Mutating a nanobody against a DUF4939 domain-containing protein

The target was a DUF4939 domain-containing protein from Austropuccinia psidii MF-1: MKAPEFFDGTQPFKVRSFIQSCQLIFHNDTVNFSQDRKKVLYATSFLIGRAEKWMEPYLFNLTNQDPRYLLNYWTLFESQLFTLFGDPNEVR

The starting nanobody, numbered sequentially along its chain, was: QVQLQESGGGLVQAGGSLRLSCAASGSISSIDVMGWYRQAPGKQREFVAISIFIKNFYAGSVKGRFTISRDNAKNTVYLQMNSLEPEDTAVYYCNVAADDNNYWGQGTQVTVSA

The two are predicted to dock like this:
Amino acid sequence: MKAPEFFDGTQPFKVRSFIQSCQLIFHNDTVNFSQDRKKVLYATSFLIGRAEKWMEPYLFNLTNQDPRYLLNYWTLFESQLFTLFGDPNEVR
Amino acid sequence: QVQLQESGGGLVQAGGSLRLSCAASGSISSIDVMGWYRQAPGKQREFVAISIFIKNFYAGSVKGRFTISRDNAKNTVYLQMNSLEPEDTAVYYCNVAADDNNYWGQGTQVTVSA
């Protein structure tokens, strides 16, 4: 299974394909990716540039258990990625 | 069920170098994150560097001077600290996220004299 391409947040049309590449990896290894936190951390390892800088503050406190904390929920991560870097005319 | 053993701290003059090590042992099936945080006297613990899967992240204040690396065969993370400054004086803590849990080391003191 092919790893996602690195995502720098400068090309809005690439947000969907980045997310889909991650989801394909998760789907094909459900034992390893049983928790959203691990899914978010995996995707984070492919972020560079603007996208990397966006995630850095969340890495300051990896133990945060707040229900709205980005690292803990794939759906929040996905939604924020589309909001911050996505095409405003695209429906997810 | 995971134990962390930090080493490599000490006293060094400004401009010097130190290498910190943190070995994880115990019942470990996977390690997702290994990293370093630090806490200076009277301040809150702050992020220094982490290694996640294939990528390393650094705090802006240490980027270019510090390098994190991993030896996955030994479940060990390292922090190479170069061009040390008095402002780097702190207790450095190893952090490991493994098997849905976070683990912290006891800390190792790093002191950089002018």
């Amino acid at each position: 299974m092919k790893a996602p391409e690195f995502f720098d947040g400068t090309q809005p049309f690439k947000v969907r394909s980045f997310i889909q590449s991650c989801q394909l990896i998760f789907h094909n290894d459900t034992v390893n990716f049983s928790q959203d936190r691990k899914k978010v951390l995996y995707a984070t390892s492919f972020l560079i540039g603007r996208a990397e800088k966006w995630m850095e503050p969340y890495l300051f406190n990896l133990t945060n258990q707040d229900p709205r904390y980005l690292l803990n929920y794939w759906t929040l991560f996905e939604s924020q990625l589309f909001t911050l870097f996505g095409d405003p005319n695209e429906v997810r | 069920q995971v134990q962390l053993q930090e080493s490599g701290g000490g006293l060094v003059q400004a401009g010097g170098s130190l290498r910190l090590s943190c070995a994880a042992s115990g019942s470990i099936s996977s390690i997702d994150v290994m990293g370093w945080y630090r806490q200076a006297p009277g301040k809150q613990r702050e992020f220094v560097a982490i290694s996640i899967f294939i990528k390393n992240f650094y705090a802006g204040s240490v980027k270019g001077r510090f390098t994190i690396s991993r030896d996955n065969a030994k479940n060990t993370v390292y922090l190479q600290m170069n061009s040390l400054e008095p402002e780097d004086t702190a207790v450095y803590y190893c952090n490991v996220a493994a098997d849905d849990n976070n683990y912290w080391g006891q800390g190792t003191q790093v002191t950089v004299s002018a």

All structures and effects on binding were computed, not measured.

The first step was D100Y, in the nanobody's CDR3, where the aspartate lay against the target's Q35. The mutation was predicted to be harmless, and the starting design remained the baseline. The tyrosine reached the target's R37 and N72 as well as Q35, but the wider contact brought no evident benefit.

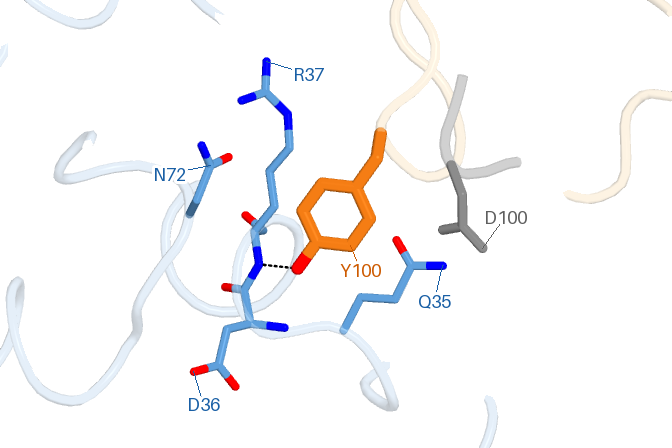
D100Y beside the target's Q35, R37 and N72, with the old side chain in gray, the new one in orange and target residues in blue. The close-ups each come from a single predicted structure, whose polar contacts are dashed; a bond that most other predictions lack is treated as absent in the text.

N102Y replaced a CDR3 asparagine that rested on the target's T63. It was predicted to be neutral and was not kept. The tyrosine held T63 and hydrogen-bonded to the target's R37. Elsewhere, however, the binder's V33 lost the target's L41, and the binder's K63 came near the target's like-charged K53, so gains and losses may have cancelled.

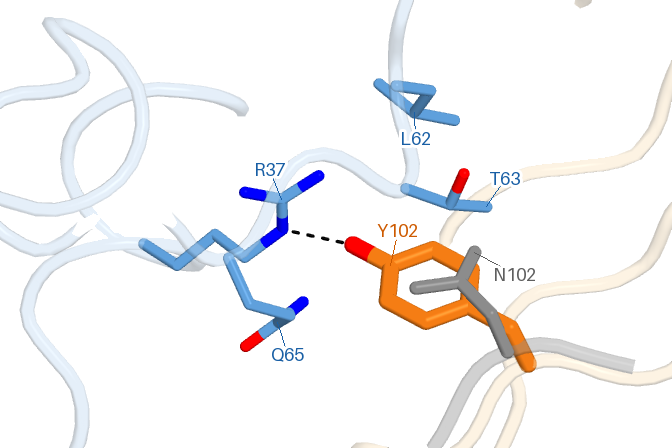
N102Y with the target's R37, L62 and T63.

Next came K55E+N95R. K55, in CDR2, touched the target's S45 and formed a salt bridge with its E52, while N95, in CDR3, only grazed the target's L62. The variant was expected to be a much weaker binder and was discarded. It could not be placed reliably on the target. A glutamate facing E52 would turn attraction into repulsion, though the bulky new arginine may have been equally responsible.

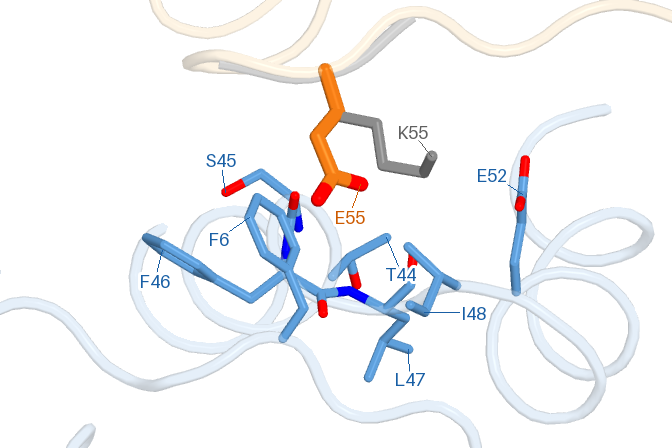
K55E near the target's S45 and E52, with the variant laid onto the earlier design's pose.

D100G removed the CDR3 side chain that met the target's Q35. Predicted binding was essentially unchanged, as was the baseline. Glycine scarcely reached Q35, which suggested that this contact contributed little.

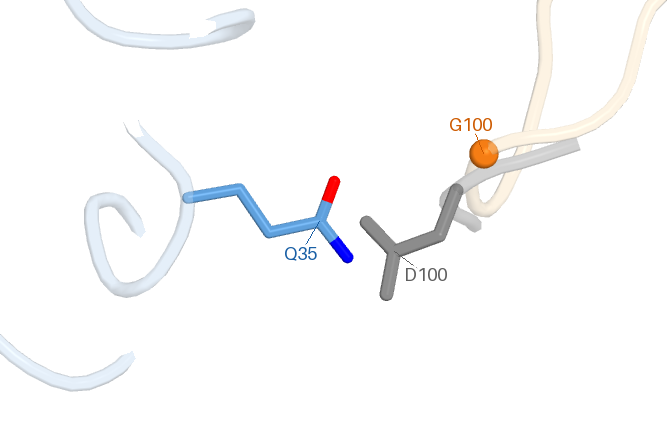
D100G beside the target's Q35.

F53I exchanged a CDR2 ring, seated against the target's K38, L41 and Y42, for a branched aliphatic group. The result was a poorer predicted binder and was set aside. No dependable model of the complex emerged, but hydrophobicity alone was apparently not enough here.

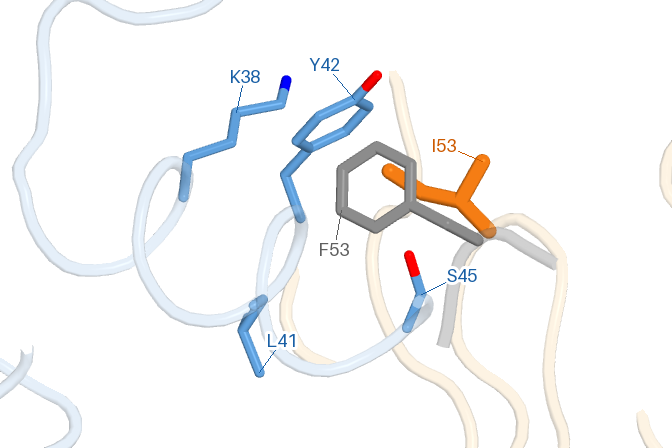
F53I among the target's K38, L41, Y42 and S45.

The following step combined I50L+A97E. I50, in CDR2, lay on the target's L59 and L62, and A97, in CDR3, had no consistent partner. The pair was predicted to be highly beneficial and became the baseline. L50 touched L59, while E97 lay along the target's R37 and formed a salt bridge with it. This new charge pair was a plausible source of the gain, although neither mutation was tested alone.

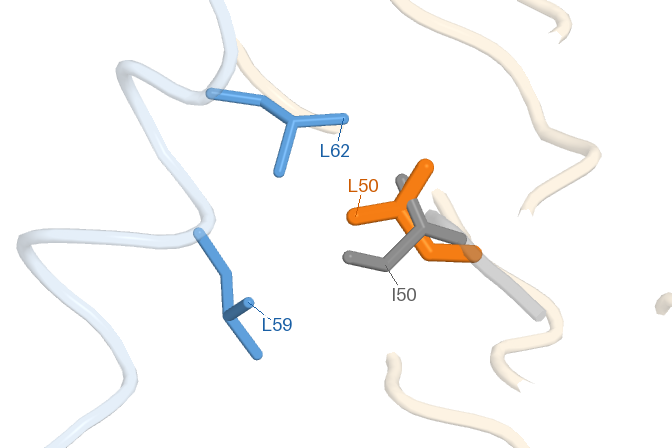
I50L with the target's L59 and L62.

On this baseline, F53L again replaced the ring that contacted the target's K38, L41 and Y42. It was predicted to be harmful and was dropped. Leucine met Y42 and S45 but left K38 and L41. The binder's Y37 also lost its hydrogen bond to the backbone of the target's L59, and its F57 and W104 lost the target's T44 and T63, respectively. A poor fit at this one site seemed to unsettle distant parts of the interface.

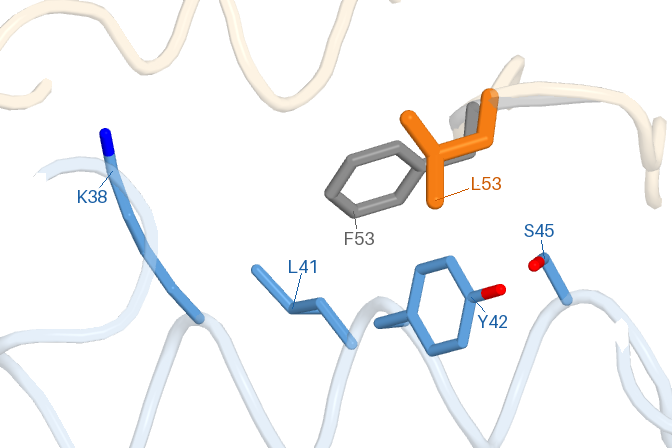
F53L with the target's K38, L41, Y42 and S45.

D32Q neutralized a CDR1 aspartate that formed a salt bridge with the target's K38. A weaker binder was expected from this change, so D32 stayed. Glutamine still touched K38, but had probably surrendered the charge attraction without supplying anything in its place.

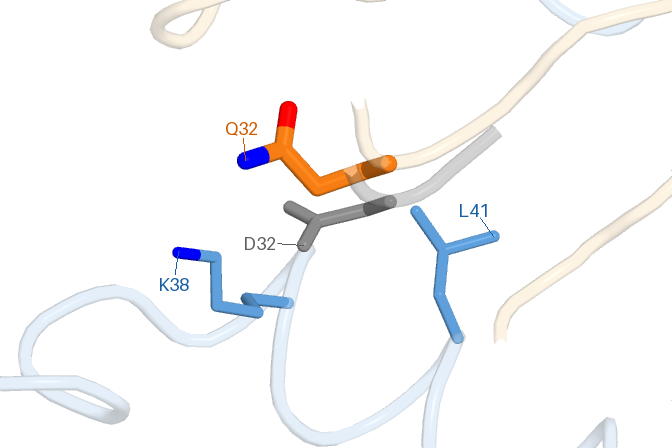
D32Q beside the target's K38 and L41.

F53Y+N102H altered both the CDR2 ring on the target's K38, L41 and Y42 and the CDR3 asparagine on its T63. Together the mutations were predicted to be deleterious, and neither was retained. H102 preserved the T63 contact, whereas Y53 met Y42 and S45 and lost K38 and L41. The displaced ring was the likelier cause, though this step could not separate the two.

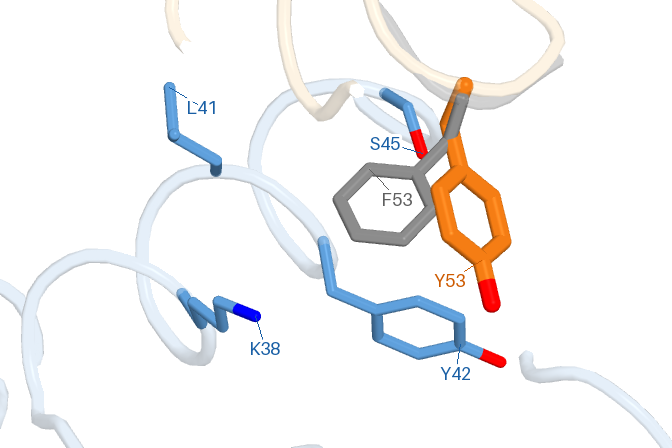
F53Y near the target's K38, L41, Y42 and S45.

I52R put a charge into CDR2 where isoleucine lay against the target's L41 and L59. It gave a far poorer predicted binder and was rejected. The complex could not be modelled with confidence. Two leucines offer a guanidinium group no compensation for lost water, and the long side chain may also have lacked room.

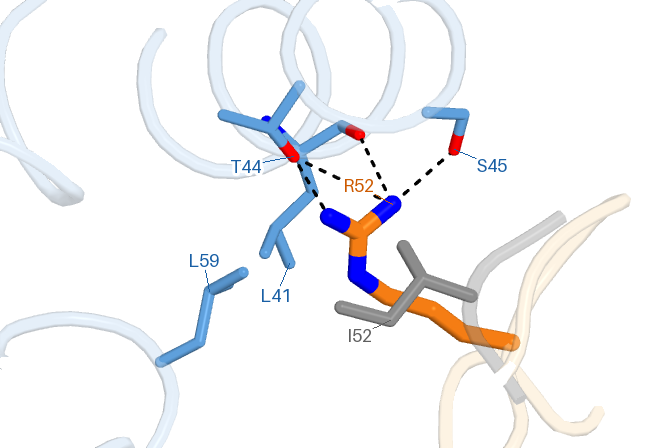
I52R with the target's L41, T44, S45 and L59.

F53K substituted a flexible cation for the phenylalanine on the target's K38, L41 and Y42. The mutation was predicted to be very harmful, leaving the baseline as it was. Lysine touched only the target's S45, and the binder's D32 no longer lay against K38. Loss of the nonpolar ring was probably compounded by repulsion from K38.

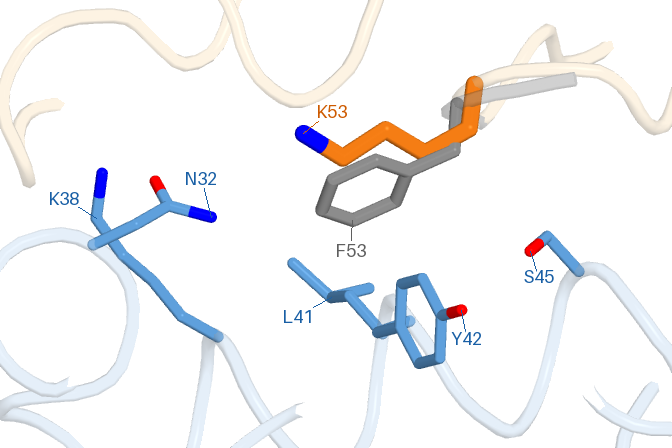
F53K among the target's K38, L41, Y42 and S45.

In I54D, an acid replaced the CDR2 isoleucine that contacted the target's F6 and F46. The change was predicted to be neutral and was not adopted. Aspartate found no lasting partner, and the binder's K55 lost its close packing against the target's E52. The contacts did not explain this tolerance, but the two phenylalanines appeared to matter less than their chemistry suggested.

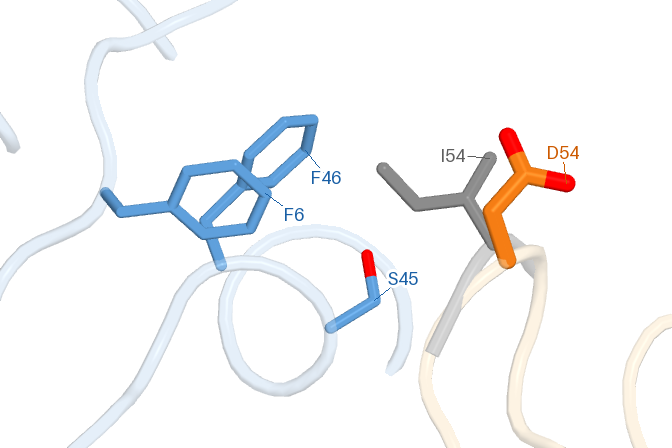
I54D near the target's F6, S45 and F46.

F53W+F57N changed two CDR2 rings, the first lying on the target's K38, L41 and Y42 and the second on its T44, E52 and L59. This variant was expected to be a far weaker binder and was not pursued. W53 kept only Y42, and N57 just brushed E52 and L59. The binder's K55 gained a hydrogen bond to the backbone of the target's L47, and its D100 a salt bridge to K38. These polar additions evidently could not replace the lost packing, though the cost of each mutation remained unknown.

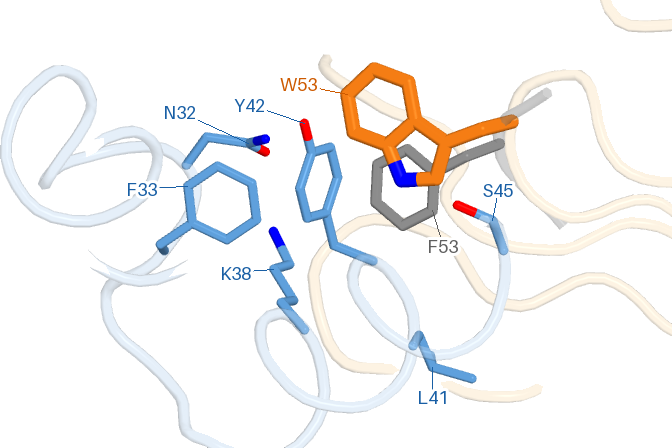
F53W with the target's K38, L41, Y42 and S45.

D32Y placed an aromatic ring where the CDR1 aspartate paired with the target's K38. It was predicted to be helpful and joined I50L+A97E in the baseline. Tyrosine gave up the salt bridge but covered both K38 and the target's L41. A lysine has a long hydrocarbon stem, and packing over this stem and the nearby leucine probably outweighed the charge pair, a compensation that glutamine had not offered.

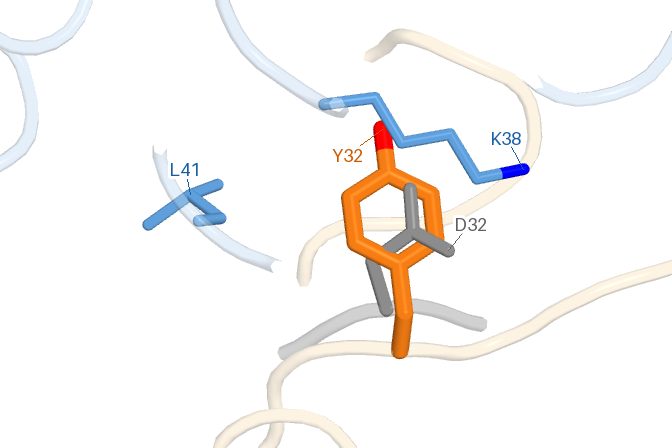
D32Y beside the target's K38 and L41.

I52V trimmed one carbon from the CDR2 side chain touching the target's L41 and L59. The variant was a better predicted binder, and the mutation was carried forward. Valine kept L41 and no longer reached L59. The contacts alone did not account for the gain, but a snug nonpolar site would fit both this result and the one for arginine.

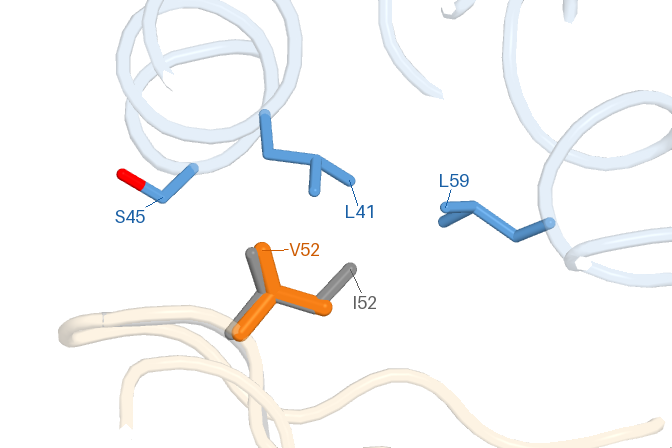
I52V with the target's L41, S45 and L59.

D100R reversed the charge of the CDR3 residue next to the target's Q35. It was predicted to be deleterious, so the aspartate remained. Arginine still touched Q35, but the binder's V33 lost the target's L41 and its Y37 lost the backbone hydrogen bond to L59. Since tyrosine and glycine had been tolerated on the starting design, the likely problem was positive charge near the target's R37 and K38.

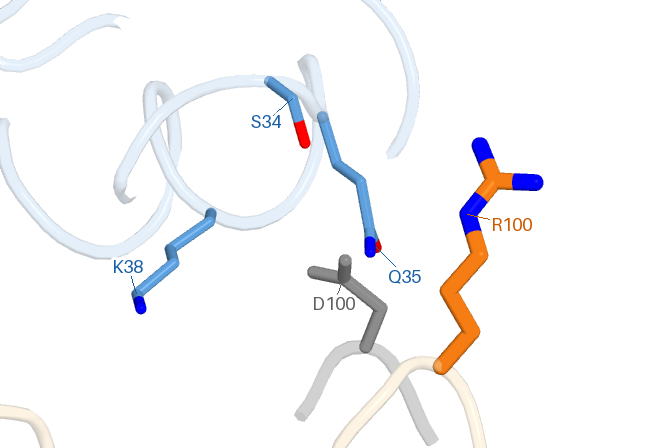
D100R near the target's S34, Q35 and K38.

Y32W enlarged the CDR1 ring that covered the target's K38 and L41. A much weaker binder was expected, and tyrosine was kept. Tryptophan touched K38 but not L41, perhaps because the larger indole could not settle across both.

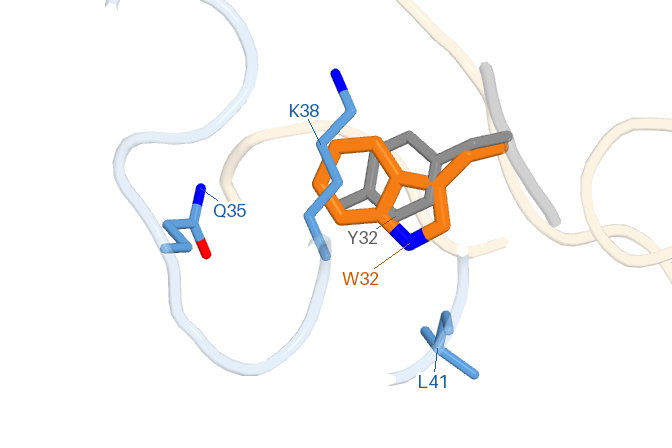
Y32W with the target's Q35, K38 and L41.

Y32F removed only the hydroxyl from the same ring on the target's K38 and L41. This was predicted to be harmful and did not enter the baseline. Phenylalanine kept both contacts, and the binder's D99 gained a salt bridge to K38 and a backbone hydrogen bond to the target's Q35. However, the binder's V33 lost L41, its D100 lost Q35, and its Y37 lost the bond to L59. The hydroxyl may have helped set the binding orientation, although no specific partner for it was identified.

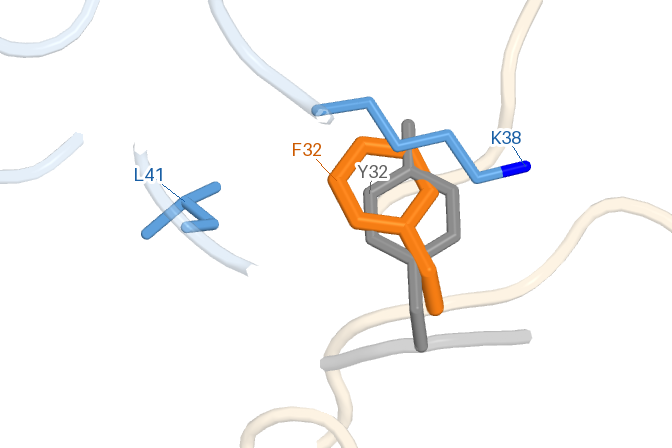
Y32F beside the target's K38 and L41.

F53Y, this time alone, added a hydroxyl to the CDR2 ring on the target's K38, L41 and Y42. It yielded a far poorer predicted binder and was discarded. Tyrosine retained L41 and Y42 but lost K38, and the binder's framework residue W104 parted from the target's T63. Like the other replacements here, it suggested a site closely matched to an unsubstituted phenyl ring.

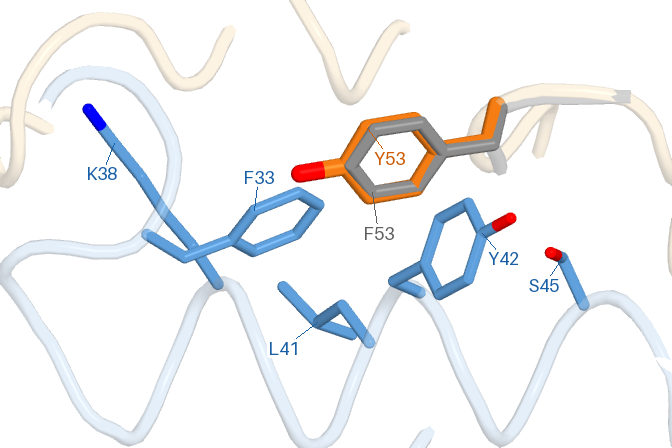
F53Y with the target's K38, L41, Y42 and S45.

The best design overall carried D32Y+I50L+I52V+A97E. It was expected to be a much stronger binder than the starting nanobody, and its interface was modelled with confidence. Its sequence was: QVQLQESGGGLVQAGGSLRLSCAASGSISSIYVMGWYRQAPGKQREFVALSVFIKNFYAGSVKGRFTISRDNAKNTVYLQMNSLEPEDTAVYYCNVEADDNNYWGQGTQVTVSA

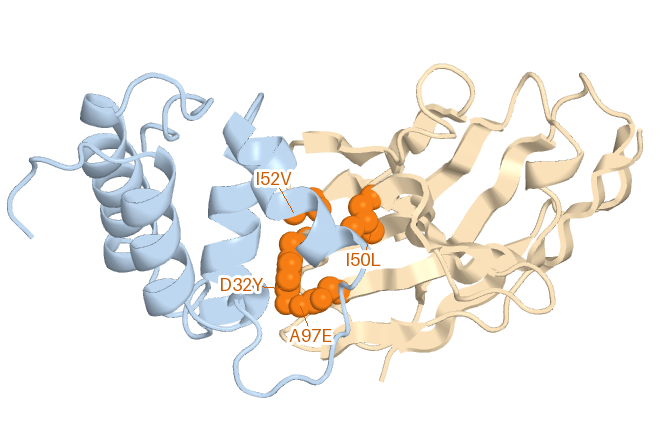
The final complex, with the target in pale blue, the binder in pale orange and the side chains that differ from the start as orange spheres.

Taken together, the predictions favored well-fitted packing around the target's K38, L41 and Y42. The binder needed phenylalanine at 53, did best with tyrosine at 32, and preferred a small nonpolar valine at 52. Its L50 and F57 lay on the target's L59, while the framework residues Y37, F47 and W104 met the L59 backbone, F60 and T63, respectively. Two salt bridges accompanied this packing, from the binder's E97 to the target's R37 and from its K55 to the target's E52. The evidence for these bridges, and for L50 and F57, came only from paired mutations.

Positions 54, 100 and 102 of the binder tolerated some change, but showed no gain from it. The predictions argued against positive charge at 52, 53 or 100, against glutamine, phenylalanine or tryptophan at 32, and against every replacement tried for F53, even one differing by a single hydroxyl.